Interviewer: What surface of the target does this binder cover?

Designer: Mostly a sheet of strands on holo-[acyl-carrier-protein] synthase from Helicobacter, where nonpolar side chains lie among serines, a tyrosine and an aspartate. A 67-residue minibinder rests two helices on it. All structures and outcomes here are computed predictions, with no binding measurements behind them.

Interviewer: The target sequence is: MIEIGIDLVAIARFESFIQKFGEKGLLKFLNPQEITFIKTAQNAAGFWAAKEACSKALKCGISKELGFHDILISKSPKGAPLLTLKDEKMLYFNVSYLSLSISHDSGFAIAAVVANFNN

The starting binder is: PSLAEVITEIVLRVLRELLEKMRRRPDGGEANEEAIRKLEALIEEYEAILEEVRRESRRERRRRRHQ

This is the structural model for those sequences.
Amino acid sequence: MIEIGIDLVAIARFESFIQKFGEKGLLKFLNPQEITFIKTAQNAAGFWAAKEACSKALKCGISKELGFHDILISKSPKGAPLLTLKDEKMLYFNVSYLSLSISHDSGFAIAAVVANFNN
Amino acid sequence: PSLAEVITEIVLRVLRELLEKMRRRPDGGEANEEAIRKLEALIEEYEAILEEVRRESRRERRRRRHQ
């Protein structure tokens, strides 16, 4: 079974957010390792959109069952963003794999996630 | 380009990227084929939306020139 989630956000919201709250604000939705990838508000907006899109593909939204810190973003050896869940959440949601795409243009960040579920 | 056009083009870009990732998976199973079909259907929907948004932008520019 396949589900697809999409999310779009304005980058300007993250410019204001980072200017006001800094790294402490970023830690509200990013794990410490993920912050090492954030060089710009555009990067942060992309990671937010990715986690929101993931929650939509799992049909729960960001919730008690699935928090921002349960969703893990990393980079492939070639620098492509990768998305997964904590092991217990992969099991809880019966997920076999997740695939992620992020794009930015004209002041917006967008992400799409494909979720594949075990039988 | 209008805001609607920009948003629609960005949506298509991420969907097309995701489609290519699914096509490149070496062990494409039934789930992978289902993902490809669903992405292709979504892309077709957004391509139709993009054409309509572009058509409306052309109509709006023509109306303004005739005021």

Round one makes Met22Leu in the binder's first helix. What happens?

Designer: The edit is predicted to impair binding. Met22 lies against the target's Tyr97, and with leucine the binder cannot be placed reliably. Methionine's long, flexible, nonpolar chain may fit that ring better than a branched one. The starting sequence remains the working design, our basis for comparison.

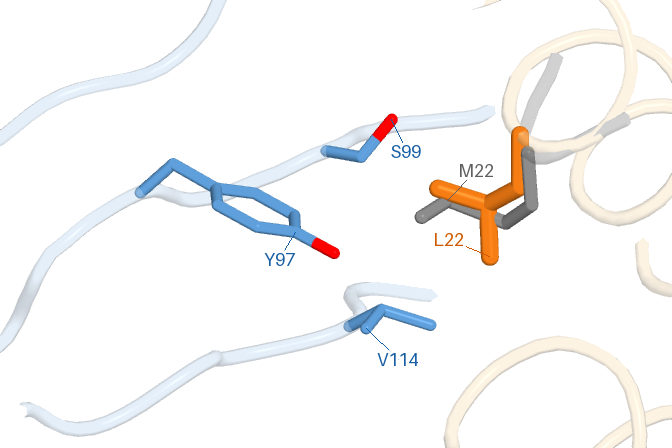
Met22Leu near target Tyr97, Ser99 and Val114, with the old side chain gray, the new one orange and target residues blue. Here and below, any dashes link polar atoms that lie close in one sampled model; only those that persist from model to model count as bonds in the text.

Interviewer: What about Ile10Leu, Arg25Lys, Ala31Val and Leu42Glu together?

Designer: The calculation disfavors them, and none is kept. Originally, Ile10 meets target Asp105 and Ile110, Arg25 in the binder's loop meets target Tyr97, Ala31 grazes that tyrosine, and Leu42 covers target Ile4. The variant's position is uncertain. A charge beside Ile4 could be costly, but no single edit can be blamed.

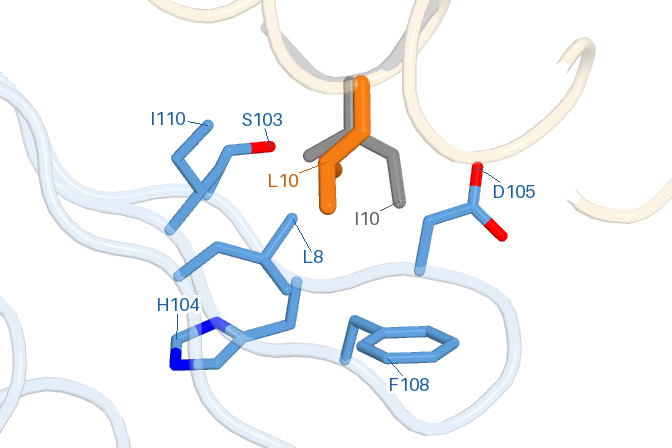
Ile10Leu, overlaid on the earlier design's pose, near target His104, Asp105 and Ile110.

Interviewer: And Ile10Leu with Ala31Gly?

Designer: This pair is predicted to improve binding greatly and enters the working design. Leu10, in the first helix, keeps target Asp105 and Ile110 and also reaches His104, perhaps because it branches farther from the backbone. Gly31, in the second helix, only brushes the target, as alanine did. Binder Arg13 and Leu18 lose some packing. Either edit, or both, could account for the gain.

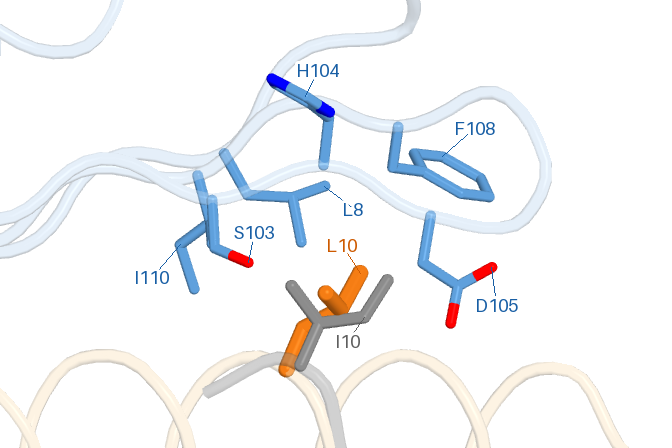
Ile10Leu beside target Ser103, His104, Asp105 and Ile110.

Interviewer: Round four combines Val14Leu, Leu18His, Arg25Gly and Lys38Arg. How does it fare?

Designer: It is strongly disfavored by the calculation and set aside. Val14 and Leu18 sit centrally, around target Ser101 and Ala112, while Arg25 touches target Tyr97 and Lys38 hydrogen-bonds to the backbone of target Ile2. No dependable arrangement emerges afterward. Extra bulk and polarity at the center are plausible causes, though neither is isolated.

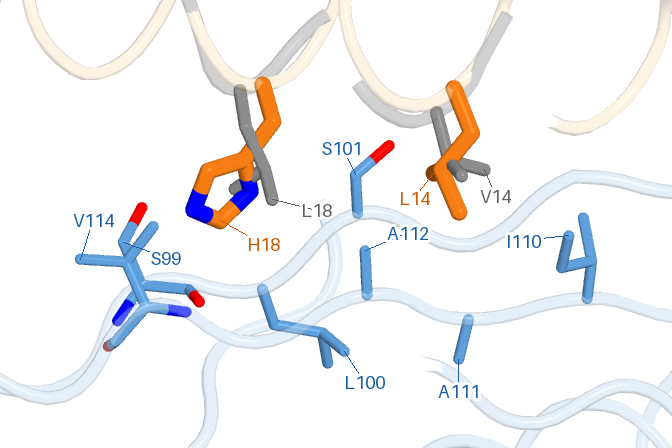
Val14Leu and Leu18His, overlaid on the earlier pose, near target Ser101, Ile110, Ala112 and Val114.

Interviewer: What does Asn32Thr do in the second helix?

Designer: It is predicted to improve binding, so it carries forward. Asparagine only skims target Tyr97, whereas threonine forms a hydrogen bond with it, suggesting that its hydroxyl is better placed. Elsewhere, Leu18 regains contact with target Val113, and Glu34 loses a hydrogen bond to the backbone of target Ile2.

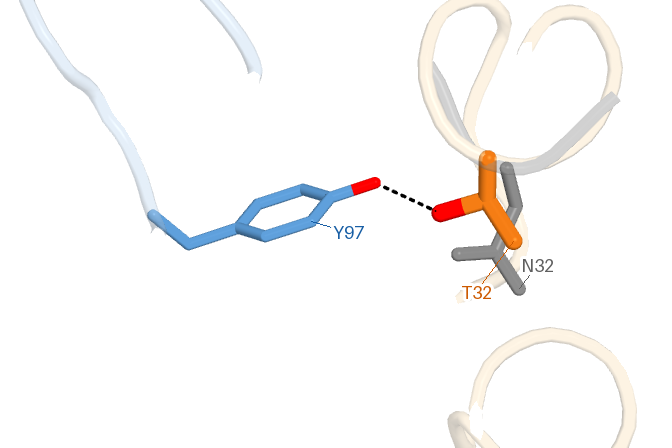
Asn32Thr beside target Tyr97.

Interviewer: How about Arg13Tyr with Arg25Met?

Designer: Binding is predicted to be severely impaired, and both arginines stay. Arg13, in the first helix, makes a hydrogen bond to target Ser103 and a salt bridge with target Asp105. Uncharged tyrosine merely leans on that serine. Met25 still touches target Tyr97, so the lost polar contacts are the likelier cause, although the edits come together.

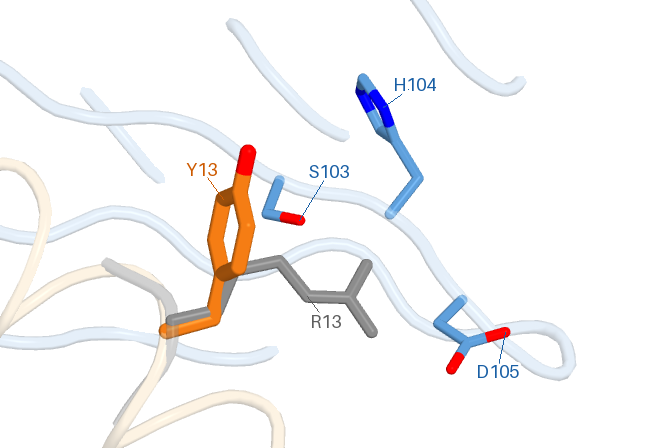
Arg13Tyr near target Ser103, His104 and Asp105.

Interviewer: Round seven pairs Met22Val with Glu34Asp. What follows?

Designer: The calculation heavily disfavors the pair, which is dropped. Met22 rests on target Tyr97, and Glu34 on target Met1 and Ile2, but their replacements make only glancing contact. Thr32 also loses its hydrogen bond to the tyrosine. Both new side chains are shorter, so reach may be the problem.

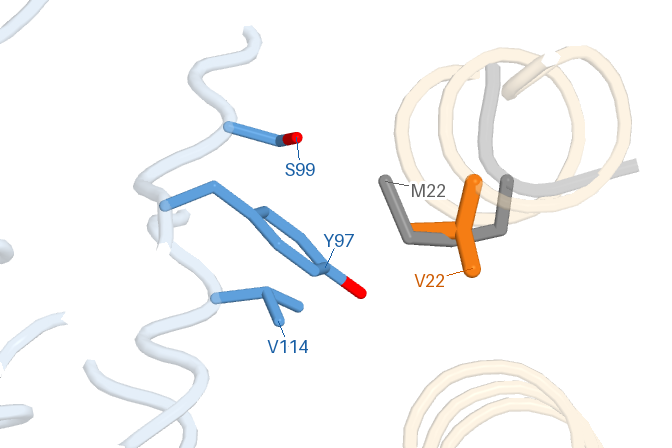
Met22Val near target Tyr97, Ser99 and Val114.

Interviewer: And Glu17Asp, in the first helix?

Designer: That edit is favored by the calculation and joins the working design. Aspartate preserves the hydrogen bond to target Ser101 and also fits against that residue, although Leu18 slips off target Val113. With the charge unchanged, the shorter, less flexible chain may simply suit a partner so close by.

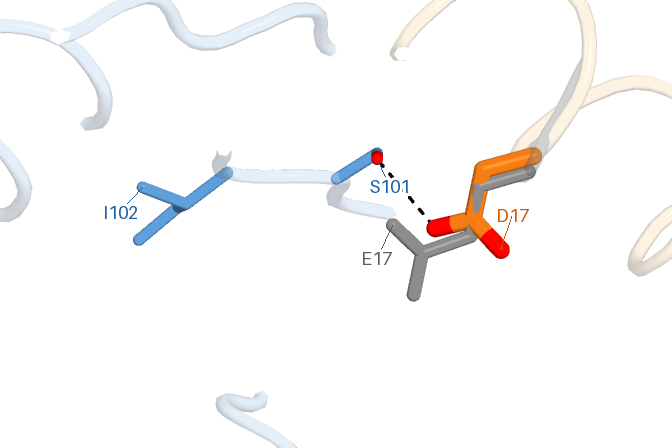
Glu17Asp beside target Ser101 and Ile102.

Interviewer: What comes of Leu15Phe with Met22Gln?

Designer: They are predicted to impair binding sharply, so neither is adopted. Beforehand, Leu15 scarcely reaches target Ile6 and Met22 lies on target Tyr97. Afterward, the binder has no trustworthy placement. A polar amide may be a poor substitute for methionine against the ring, but this round cannot separate the edits.

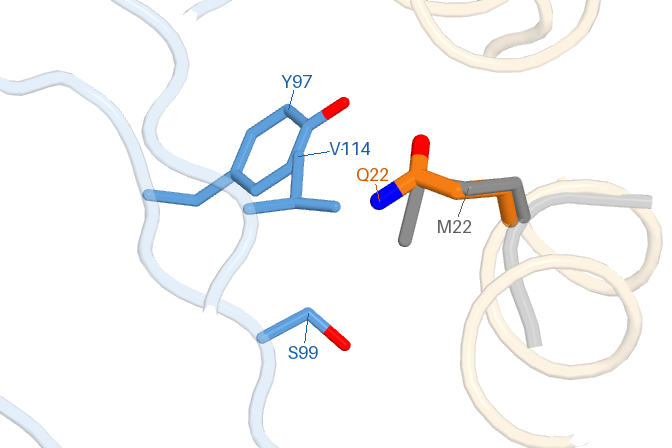
Met22Gln, overlaid on the earlier pose, near target Tyr97, Ser99 and Val114.

Interviewer: Round ten is Val6Thr, early in the first helix. What is the result?

Designer: Predicted binding is essentially unchanged, and valine stays. It touches Ser106 in a target loop, which the similarly shaped but more polar threonine only grazes. That peripheral contact seems to contribute little.

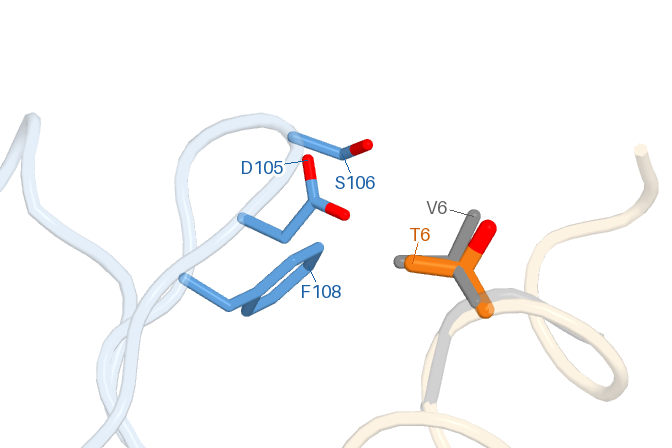
Val6Thr near target Asp105, Ser106 and Phe108.

Interviewer: What about Thr8Val, Leu15Phe, Lys21Gln and Glu45His?

Designer: The set is predicted to improve binding, and all four carry forward. Phe15 settles against target Ile6 and Ala112, plausibly filling nonpolar space that leucine leaves open. Gln21 retains lysine's hydrogen bond to the backbone of target Leu100. Binder positions 8 and 45 have no lasting contact before or after. Val11 gains packing on target Ile6, while Lys38 and Leu42 lose theirs on target Ile2 and Ile4. Phenylalanine cannot take sole credit, but its acceptance here points toward Met22Gln as the trouble in round nine.

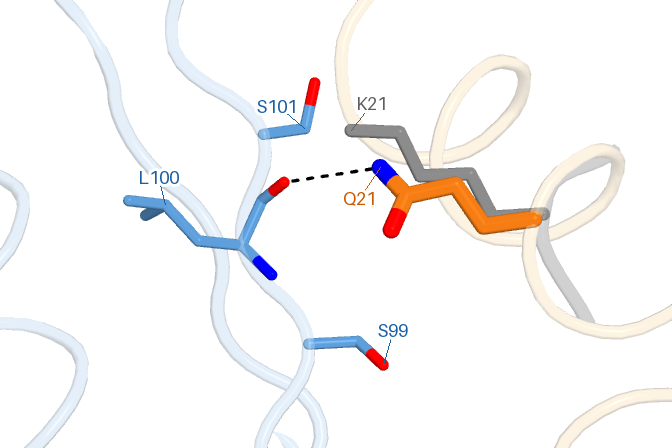
Lys21Gln beside target Ser99, Leu100 and Ser101.

Interviewer: How do Thr32Trp and Glu34Tyr fare?

Designer: They are strongly disfavored by the calculation and discarded. Trp32 spreads over target Ile2, Tyr97 and Asn116 but gives up threonine's hydrogen bond, and Tyr34 loses glutamate's hold on target Ile2. Met22 and Leu39 also leave target Tyr97 and Ile4, respectively. The bulky rings may disturb their neighbors more than the new packing can repay.

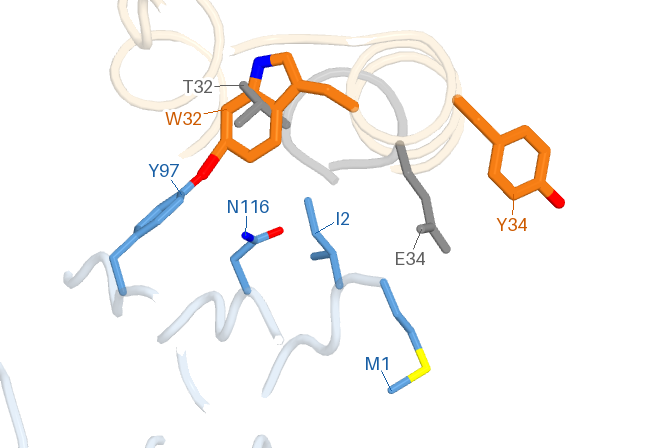
Thr32Trp and Glu34Tyr near target Met1, Ile2, Tyr97 and Asn116.

Interviewer: And Leu10Ser with Leu18Gln?

Designer: A large impairment of binding is predicted, so both leucines remain. Ser10 keeps target Ile110 but loses Ser103, His104 and Asp105. Gln18 adds hydrogen bonds to target Ser99 and the backbone of Ala112, yet gives up leucine's packing on target Leu100 and Ala112. Arg13 loses its bond to the backbone of target His104. The new bonds apparently cannot offset these losses and the cost of taking polar groups out of water.

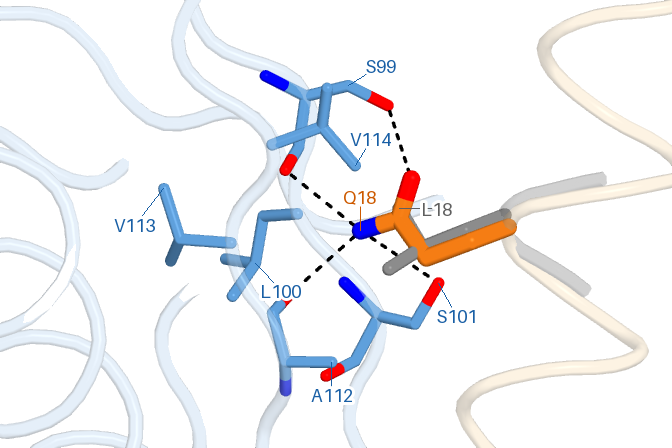
Leu18Gln among target Ser99, Leu100, Ser101, Ala112 and Val114.

Interviewer: What does Leu18Tyr do alone?

Designer: The calculation disfavors it by a wide margin, and it is not kept. Leucine nestles among target Ser99, Leu100, Ser101, Ala112 and Val114, whereas the tyrosine variant finds no convincing position. Its rigid, hydroxyl-tipped ring is probably too large or too polar for that spot.

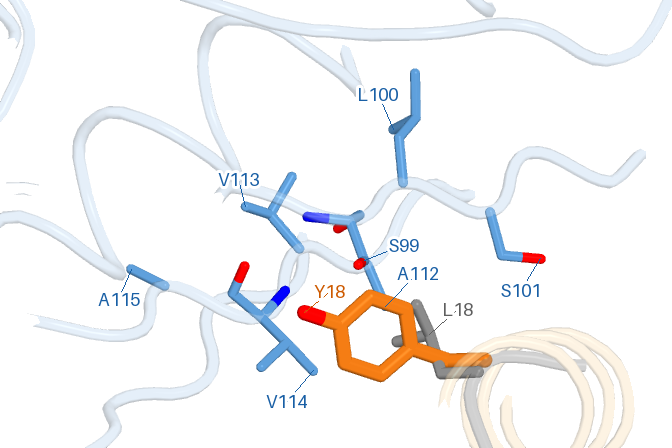
Leu18Tyr, overlaid on the earlier pose, near target Ser99, Ser101, Ala112 and Val114.

Interviewer: What about Glu34Lys, in the second helix?

Designer: It leaves predicted binding about level, and glutamate is retained. Lysine makes only faint contact with target Ile2, where glutamate rests, but binder Lys38 resumes packing there. Since the reversal is tolerated, negative charge seems unnecessary at this position.

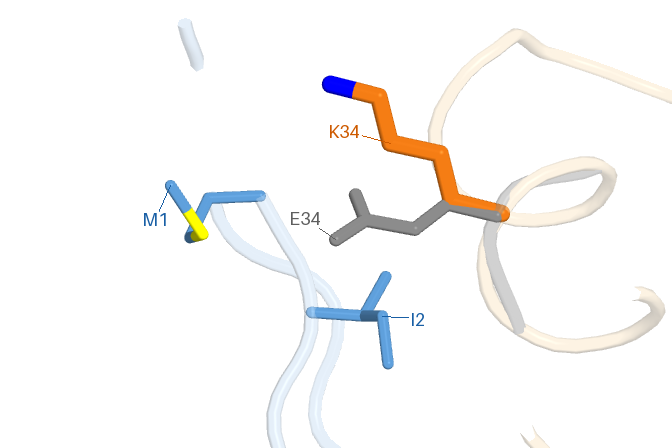
Glu34Lys beside target Met1 and Ile2.

Interviewer: And Leu18Arg?

Designer: It is predicted to impair binding greatly, leaving the working design as it is. Leucine's fit between the target's Ser99 and Val114 strands gives way to a complex too uncertain to interpret. A long, charged side chain would probably be hard to bury there, consistent with the other polar replacements at this position.

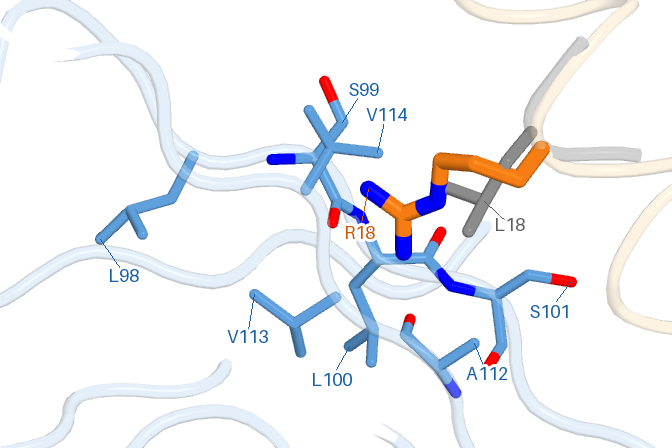
Leu18Arg, overlaid on the earlier pose, near target Ser99, Leu100, Ala112 and Val114.

Interviewer: Which design comes out best overall?

Designer: The one from round eleven, carrying Thr8Val, Ile10Leu, Leu15Phe, Glu17Asp, Lys21Gln, Ala31Gly, Asn32Thr and Glu45His. The calculation strongly favors it over the start and models its interface with confidence.

Its sequence is: PSLAEVIVELVLRVFRDLLEQMRRRPDGGEGTEEAIRKLEALIEHYEAILEEVRRESRRERRRRRHQ

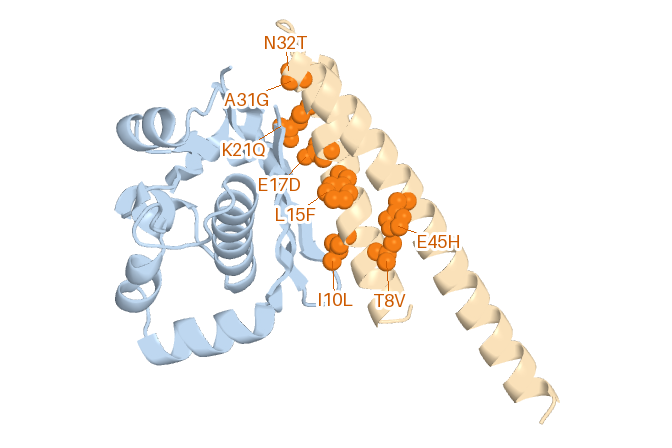
The whole final complex, with the target pale blue, the binder pale orange and side chains that differ from the start as orange spheres.

Interviewer: So what does this target want from a binder?

Designer: The predictions favor a nonpolar face on the first helix, with Leu10, Val11, Val14, Phe15 and Leu18 covering the target's strands around Ile6, Ile110, Ala112 and Val114. The evidence is most direct for Leu18, since the other changes on that face come in combinations.

Alongside it, they favor well-placed polar groups: Arg13 pairing with target Asp105, the short Asp17 at target Ser101, and a hydrogen-bond donor at binder position 21 for the backbone of target Leu100. The target's Tyr97 appears best served by the binder's flexible Met22 and small, hydrogen-bonding Thr32.

Binder position 6 tolerates threonine, and position 34 tolerates lysine. The predictions argue against bulky or polar residues at binder position 18 and against replacing Met22. Less directly, they also argue against removing Arg13's charge or putting large rings at both 32 and 34. Added packing or hydrogen bonds need not improve predicted binding when existing contacts are lost in exchange.